The binder covers a mostly helical surface on the small subunit of exodeoxyribonuclease 7 from Alphaproteobacteria. The patch joins the target's N-terminal residues to a helix farther along the chain, where alanines and leucines lie among charged side chains.

Target sequence: MADDIAEMSFEAAMAELEKLVTQLDSGDVPLEESIALYERGALLKAHCEAKLKAAEERVEQITLRDGQPTGTTRSDVS

The binder is an antibody Fv with a heavy chain (HC) and a light chain (LC), each numbered sequentially.

Starting sequences: VH: EVTLKESGPALVKPTQTLTLTCTFSGFSLTTSFIGVGWIRQPPGKALEWLANINWDDKKYYNPSLKNRLTISKDTSKNQVVLTMTNMDPVDTATYYCARSIMGFLDVWGQGTMVTVSS VL: DIQMTQSPSSLSASVGDRVTITCLASEDIEIFLAWYQQKPGKAPKLLIYAAGFLQSGVPSRFSGSGSGTDYTLTISSLQPEDFATYYCQQVAKTPHTFGGGTKVEIK

The predicted pose of the binder on its target:
């Protein structure tokens, strides 16, 4: 279920993604299962990217705060 | 080719228990991250998600139906069974089963109309 | 429960028009959203999964976009076979709720 991915930490999602890549690279996975694993990997990757984007935006807000009035935010700079 | 087909009674009386069977082919419920979900649609209304059962036998239920639902599978028969207790006229709907990959419903059965009436 | 607010509830359009349907989630669902097409008397068909991934066999005139709470299904050039009802569904948290649907009719 995608809702188990939605609750994963970045670290847990990365660990599972690495495991899936290893399984797919082994060549021992039946085609039907390979398709499901690939789709799960795409969702894990998207989740990790969302977490990284949120972290990048937080760092950018901190950087702007040092040179800008408190409360000013540039959400789409990156 | 992946197919699913719902079977069960077309008419159920109030308070009775509905049992629906989904028979599928072209995939196995032993494949990782594959599941089967149940969805209903009252005439002229929106879709409502009911339940899902995964390859690993994890089960998920719509909490609004307050333990009226039970889902089970028989992987050797390629079947999933949904049981819904205490039927009421508001439960009149078309009931669908669908293959679930990570919760996304990529292949649907044709649906079966269930009417709940005295 | 996550509420999915779909708009408009209906629209009329001509063949060749660009059609946009929106879906708003009551809380952040990241990208865990699907779009379905349903014709009268038929089961729904999956068009888009994970907000923007096109399901195999679906024409490229269909596209999905969005993240967080705001999602859009776009049909770039409406065809006669596209007149149907469209539903969004979130799969971020059970129950996997659907939107109320958008009926696309011939003008």
């Amino acid at each position: 279920m995608a809702d188990d991915i939605a609750e994963m930490s970045f670290e847990a999602a990365m660990a599972e993604l690495e495991k899936l890549v290893t399984q797919l690279d082994s060549g021992d996975v039946p085609l039907e299962e390979s398709i499901a694993l690939y789709e799960r990997g795409a969702l894990l990757k998207a989740h990790c990217e969302a977490k990284l984007k949120a972290a990048e935006e937080r760092v950018e807000q901190i950087t702007l705060r040092d040179g800008q009035p408190t409360g000013t935010t540039r959400s789409d700079v990156s | 080719e992946v197919t699913l087909k719902e079977s069960g009674p077309a008419l159920v009386k109030p308070t009775q228990t509905l049992t629906l069977t989904c028979t599928f082919s072209g995939f196995s419920l032993t494949t990782s991250f594959i599941g089967v979900g149940w969805i209903r649609q009252p005439p002229g209304k929106a879709l409502e998600w009911l339940a899902n059962i995964n390859w690993d036998d994890k089960k998920y239920y719509n909490p609004s139906l307050k333990n009226r639902l039970t889902i089970s599978k028989d992987t050797s028969k390629n079947q999933v069974v949904l049981t819904m207790t205490n039927m009421d006229p508001v439960d009149t709907a078309t009931y669908y089963c669908a293959r679930s990959i990570m919760g996304f419903l990529d292949v649907w059965g044709q649906g079966t109309m269930v009417t709940v009436s005295s | 429960d996550i509420q999915m607010t779909q708009s408009p509830s209906s629209l009329s359009a001509s063949v060749g028009d660009r059609v946009t349907i929106t879906c708003l989630a009551s809380e952040d669902i990241e990208i865990f959203l699907a779009w379905y097409q349903q014709k009268p008397g038929k089961a729904p068909k999956l068009l888009i999964y994970a907000a923007g991934f096109l399901q195999s066999g679906v024409p490229s005139r269909f596209s999905g976009s969005g993240s967080g709470t705001d999602y859009t299904l776009t049909i770039s050039s409406l065809q006669p076979e596209d007149f149907a009802t469209y539903y969004c569904q979130q799969v971020a948290k059970t129950p996997h709720t659907f939107g109320g649907g958008t009926k696309v009719e011939i003008k």

All structures and outcomes here are computed, so each verdict comes from a prediction and not from an experiment. Every design is built from and compared with the reference, the best design so far, which is initially the starting Fv.

The first design makes the substitution HC S100D in CDR-H3, where the serine only grazes target M1. Computed binding drops sharply. The variant has no reliable pose, so its contacts cannot supply a reason, though a charged group may be hard to accommodate at this point in the loop.

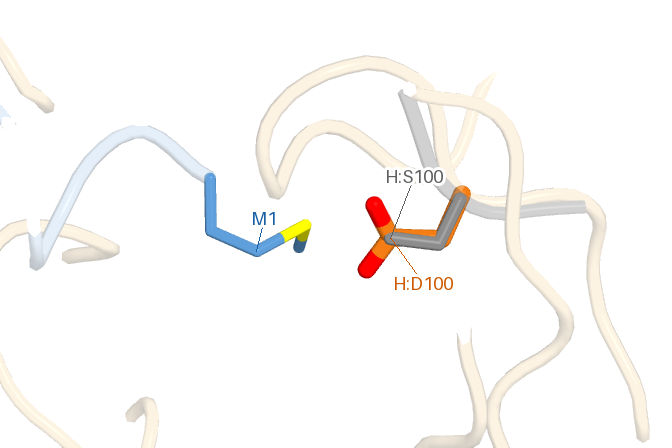
HC S100D beside target M1, with the old side chain in gray, the new one in orange and the target in blue. Dashes in these pictures mark polar contacts in a single prediction; some don't hold up in repeat predictions, and the text doesn't count them.

HC F33E replaces a CDR-H1 phenylalanine that rests against target L37 and R40. The predicted stability of the complex is about the same. The glutamate lies against target A36 and R40 and forms a salt bridge with the arginine. Nearby, HC I101 gains contact with target A36, while HC S32 loses its hydrogen bond to target E33. The gains and losses seem to cancel, and the reference keeps its phenylalanine.

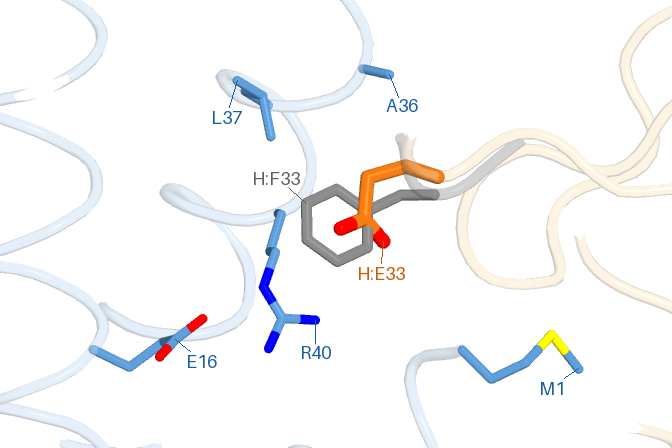
HC F33E with target A36, L37 and R40 among the surrounding residues.

The next design combines HC F27Y and HC G103R, at positions that just brush target E32 and M1, respectively. The pair is predicted to destabilize the complex and is set aside. No dependable pose emerges. Putting arginine in place of glycine could crowd CDR-H3 or restrict its backbone, but the effects of the two substitutions cannot be separated.

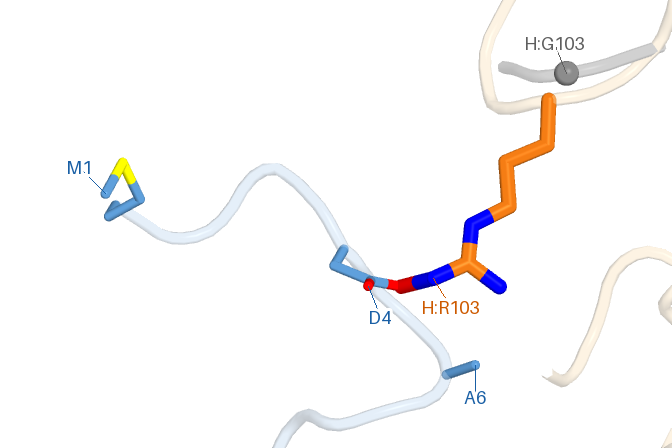
HC G103R near target M1, D4 and A6.

HC G26V adds a branched side chain in CDR-H1, where the glycine makes only marginal contact with target E32. Computed binding holds steady, and the reference stands. The valine is just as peripheral, which probably explains the tolerance, although HC S32 stops packing against target E33.

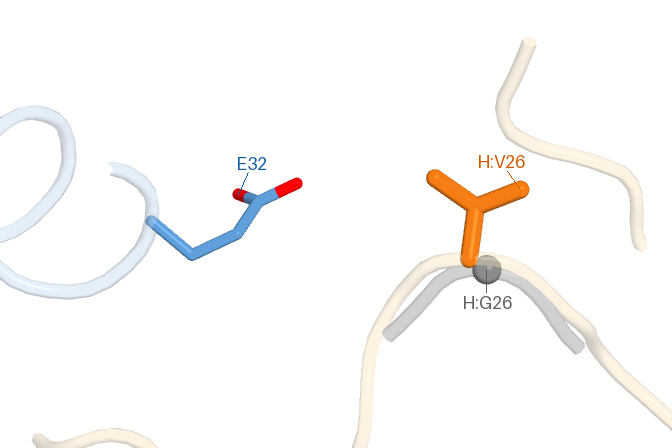
HC G26V beside target E32.

In CDR-L1, LC E30D shortens a glutamate that hydrogen-bonds to target H47 and lies against H47 and A50. There is no appreciable change in computed binding, so the substitution is not kept. Aspartate preserves the hydrogen bond but gives up the packing, and contacts shift elsewhere, including a new hydrogen bond from LC Y49 to target E39. The longer side chain appears dispensable.

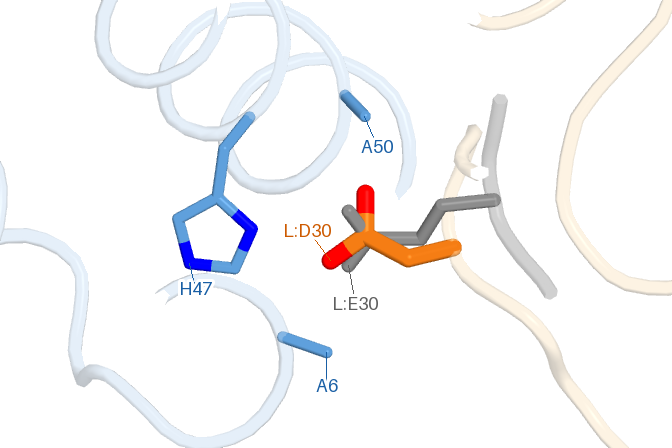
LC E30D with target A6, H47 and A50.

HC F27N puts a small amide in place of the phenylalanine that skims target E32. The complex is predicted to be about as stable as before, and the reference is retained. Asparagine packs against target E32, but HC D106 now sits near the like-charged target E39, and LC E30 loses its packing on target H47. The interface does not seem to need a ring at HC position 27.

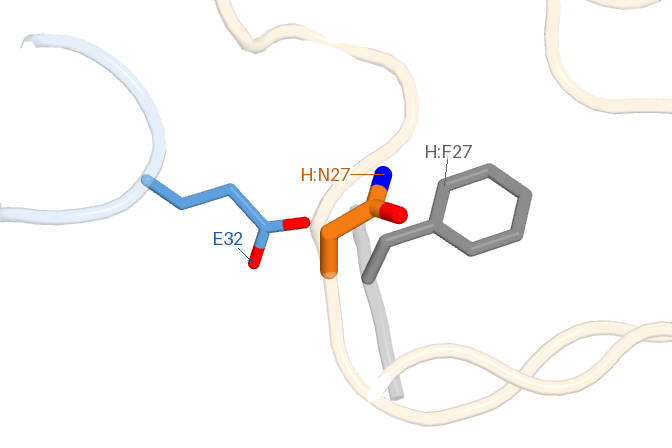
HC F27N next to target E32.

LC F32M changes a CDR-L1 ring that touches target A2, I5, A6 and L43. This substitution is predicted to destabilize the complex severely, and the phenylalanine stays. The variant cannot be placed on the target with confidence. A broad, rigid ring plausibly bridges the N-terminal segment and the later helix in a way that flexible methionine cannot, even though both are hydrophobic.

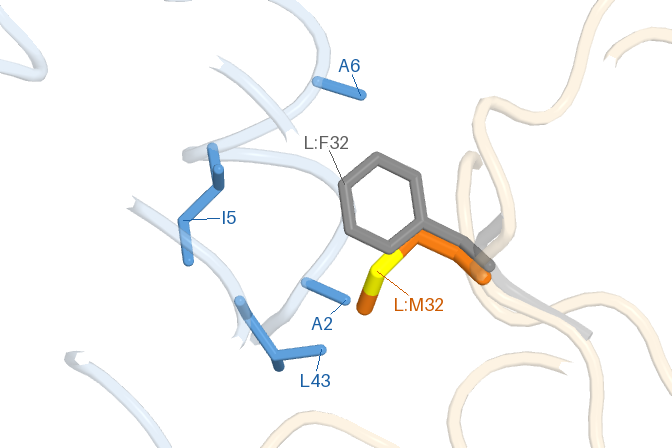
LC F32M laid onto the reference pose, with target A2, I5, A6 and L43.

HC M102E alters a CDR-H3 methionine that packs against target M1, I5, R40 and L43 and shares a backbone hydrogen bond with A2. Computed binding goes up, and this design becomes the reference. Glutamate keeps that backbone bond and much of the packing, losing target I5 but adding A2. It also forms a salt bridge with target R40 and hydrogen bonds to the backbone of M1 and A2. The likely advantage is that its carbon stem still fills space while its carboxylate ties together both parts of the site.

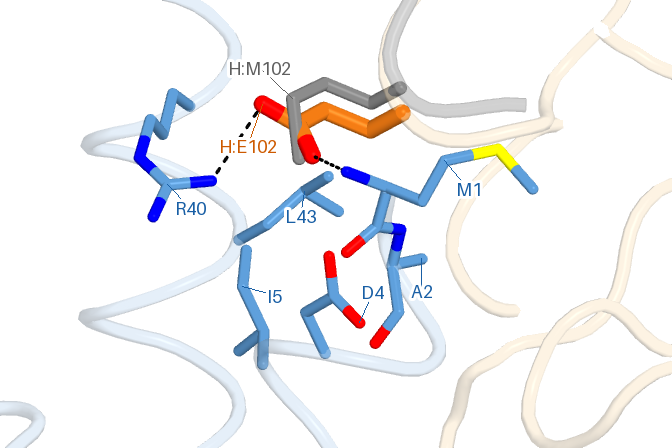
HC M102E among target M1, A2, D4, I5, R40 and L43.

With HC E102 in place, a design pairs HC F27M with LC A50W. The phenylalanine is at the fringe of target E32, and the CDR-L2 alanine scarcely reaches target L43. Computed binding falls far below that of the reference, and neither substitution is kept. There is no trustworthy pose to inspect. Since HC position 27 tolerates asparagine, crowding by the tryptophan is a reasonable suspicion, but it is not tested alone.

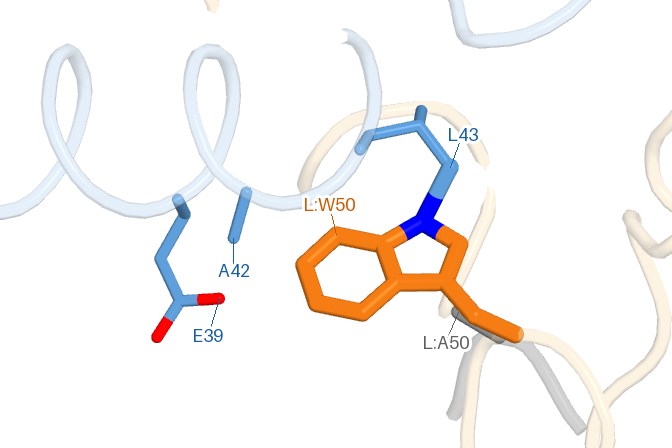
LC A50W near target E39, A42 and L43.

HC Y60W enlarges a CDR-H2 tyrosine that leans on target M1 and, in the current reference, hydrogen-bonds to target D4. The predicted effect is neutral, so tyrosine remains. Tryptophan maintains the contact with M1 without the hydrogen bond, suggesting that either aromatic surface serves here.

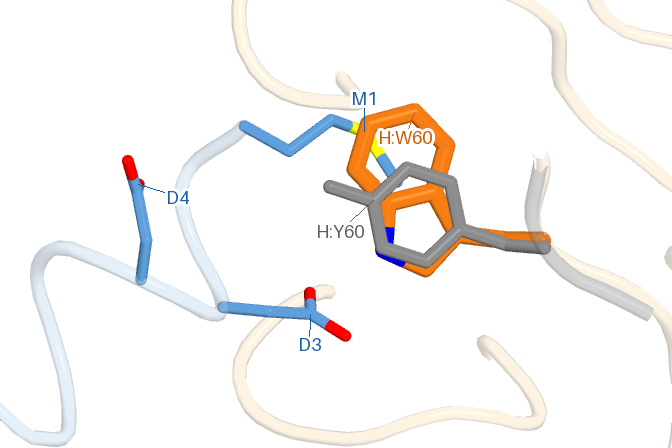
HC Y60W with target M1, D3 and D4.

In CDR-L3, LC T94I replaces a threonine that has little contact with target D3. Computed binding hardly moves, and the reference is unchanged. Isoleucine engages D3 no more closely, so its hydrophobic surface probably goes unused. Elsewhere, target E32 trades hydrogen bonds with HC S28 and T31 for a salt bridge with HC R99, and LC F32 picks up contact with target L43.

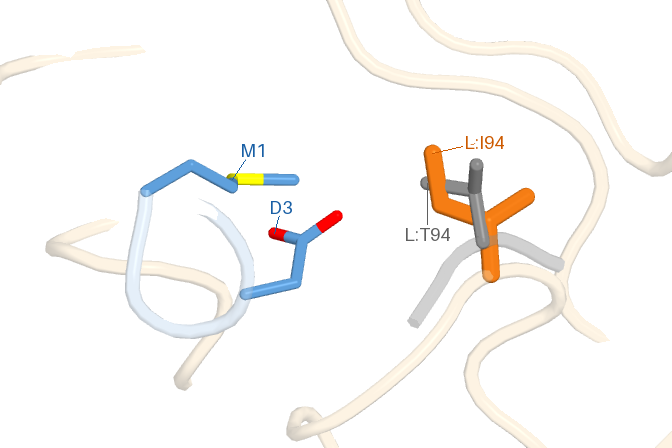
LC T94I near target M1 and D3.

HC I101F introduces a ring into CDR-H3, where isoleucine packs against target E39. The substitution is predicted to stabilize the complex and joins HC M102E in the reference. Phenylalanine extends across target A36, E39, R40 and L43, and this wider coverage of successive helical turns probably accounts for the gain. Other contacts adjust as well: HC S28 and T31 release target E32, HC F33 reaches target A36, and hydrogen bonds form from the HC S32 backbone to target E33 and from LC Y49 to target E39.

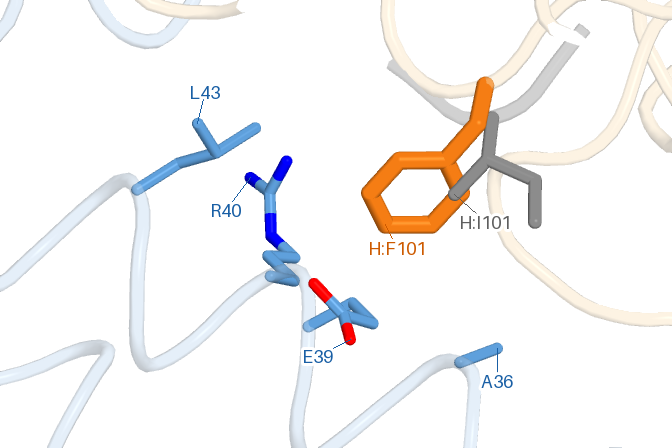
HC I101F with target A36, E39, R40 and L43.

Next, HC N54L comes together with LC E30S. In the reference, the CDR-H2 asparagine only brushes target M1, while the glutamate hydrogen-bonds to target H47 and packs against H47 and A50. Computed binding rises, and both substitutions enter the reference. Leucine settles against target M1, and serine keeps the bond to H47 without the packing. Meanwhile, HC F101 stops packing on target R40, and HC E102 on target A2. A better hydrophobic partner for the methionine is a plausible cause, but neither substitution can be credited alone.

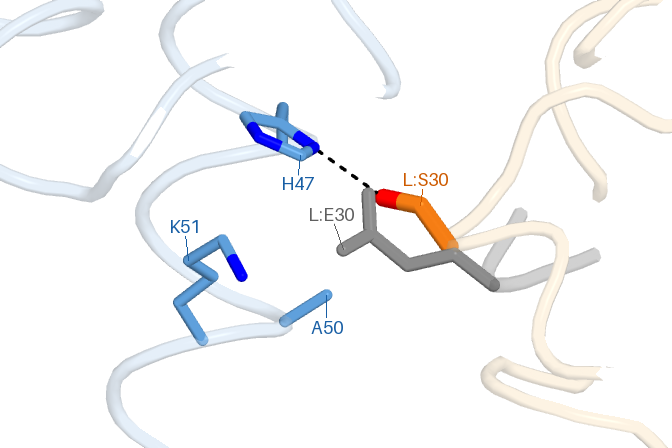
LC E30S with target H47, A50 and K51.

HC S28E and HC F33D place two acids in CDR-H1. The serine has no persistent contact with the target, whereas the phenylalanine covers target A36, L37 and R40. Together they are predicted to destabilize the complex greatly, and both are dropped. The glutamate finds no steady partner. The aspartate forms a salt bridge with target R40 and a hydrogen bond to the M1 backbone, but the ring's packing is gone and HC N52 loses contact with M1. Aspartate may be too short to pack as glutamate does at this position, or the added charge may be repelled by the target's acidic residues.

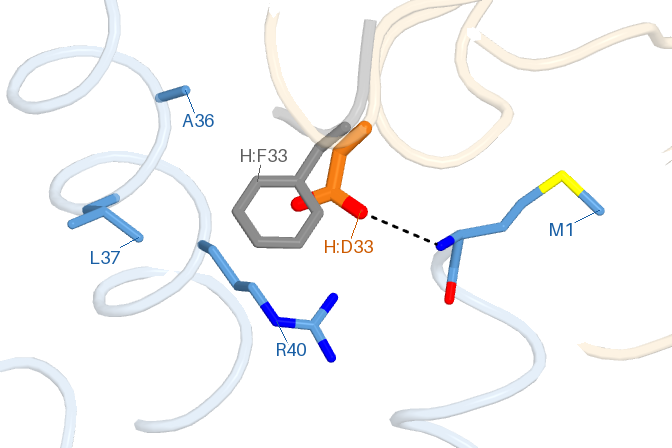
HC F33D among target M1, A36, L37 and R40.

Another design couples HC F33Y with LC K93S, changing the same ring over target A36, L37 and R40 along with a CDR-L3 lysine that grazes target D3. Computed binding stays about level, and the reference is kept. Tyrosine hydrogen-bonds to target R40 and packs against it, but no longer against A36 or L37, while the serine remains peripheral. The new bond may offset the lost packing.

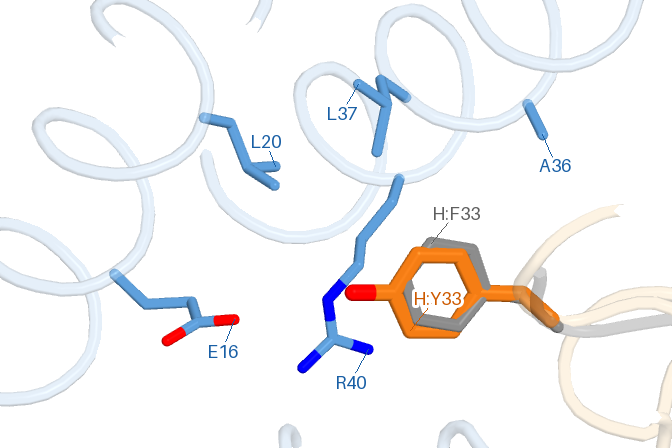
HC F33Y with target E16, L20, A36, L37 and R40.

The best design overall carries HC N54L, HC I101F, HC M102E and LC E30S. Its computed binding is far stronger than that of the starting Fv, and its interface is predicted with confidence.

Final sequences: VH: EVTLKESGPALVKPTQTLTLTCTFSGFSLTTSFIGVGWIRQPPGKALEWLANILWDDKKYYNPSLKNRLTISKDTSKNQVVLTMTNMDPVDTATYYCARSFEGFLDVWGQGTMVTVSS VL: DIQMTQSPSSLSASVGDRVTITCLASEDISIFLAWYQQKPGKAPKLLIYAAGFLQSGVPSRFSGSGSGTDYTLTISSLQPEDFATYYCQQVAKTPHTFGGGTKVEIK

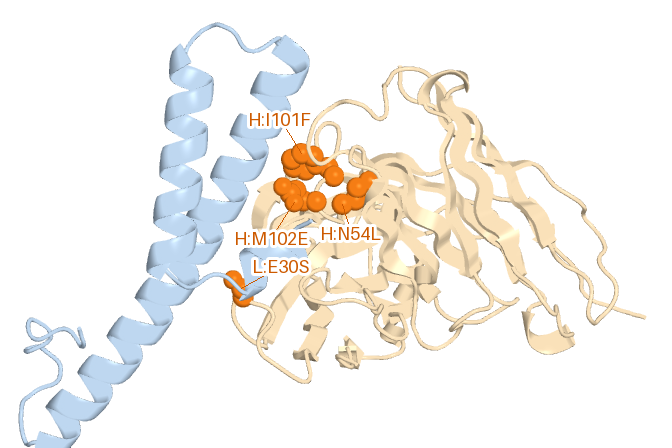
The whole final complex, with the target in pale blue, the binder in pale orange and the side chains that differ from the start as orange spheres.

Against this target, the predictions favor a binder that holds the N-terminus and the neighboring helix together. CDR-H3 is central, with a glutamate at HC 102 to link target R40 to the backbone of M1 and A2, and a phenylalanine at HC 101 to cover the helix around target A36 and E39. LC 32 is best left as phenylalanine against target A2, I5 and A6. Around target M1, the favored arrangement includes an aromatic residue at HC 60 and leucine at HC 54, although the leucine's benefit is seen only alongside LC E30S.

Other positions allow more choice. LC 30 reaches target H47 with any of the hydrogen-bonding side chains tried, and HC 33 accepts phenylalanine, tyrosine or glutamate, all of which pack against target R40. The predictions disfavor aspartate at HC 100 and methionine at LC 32. They also argue, on the weaker evidence of paired substitutions, against bulky residues at HC 103 or LC 50 and against acids at HC 28 and 33 together. A salt bridge to target R40 appears most useful when the packing around it is preserved.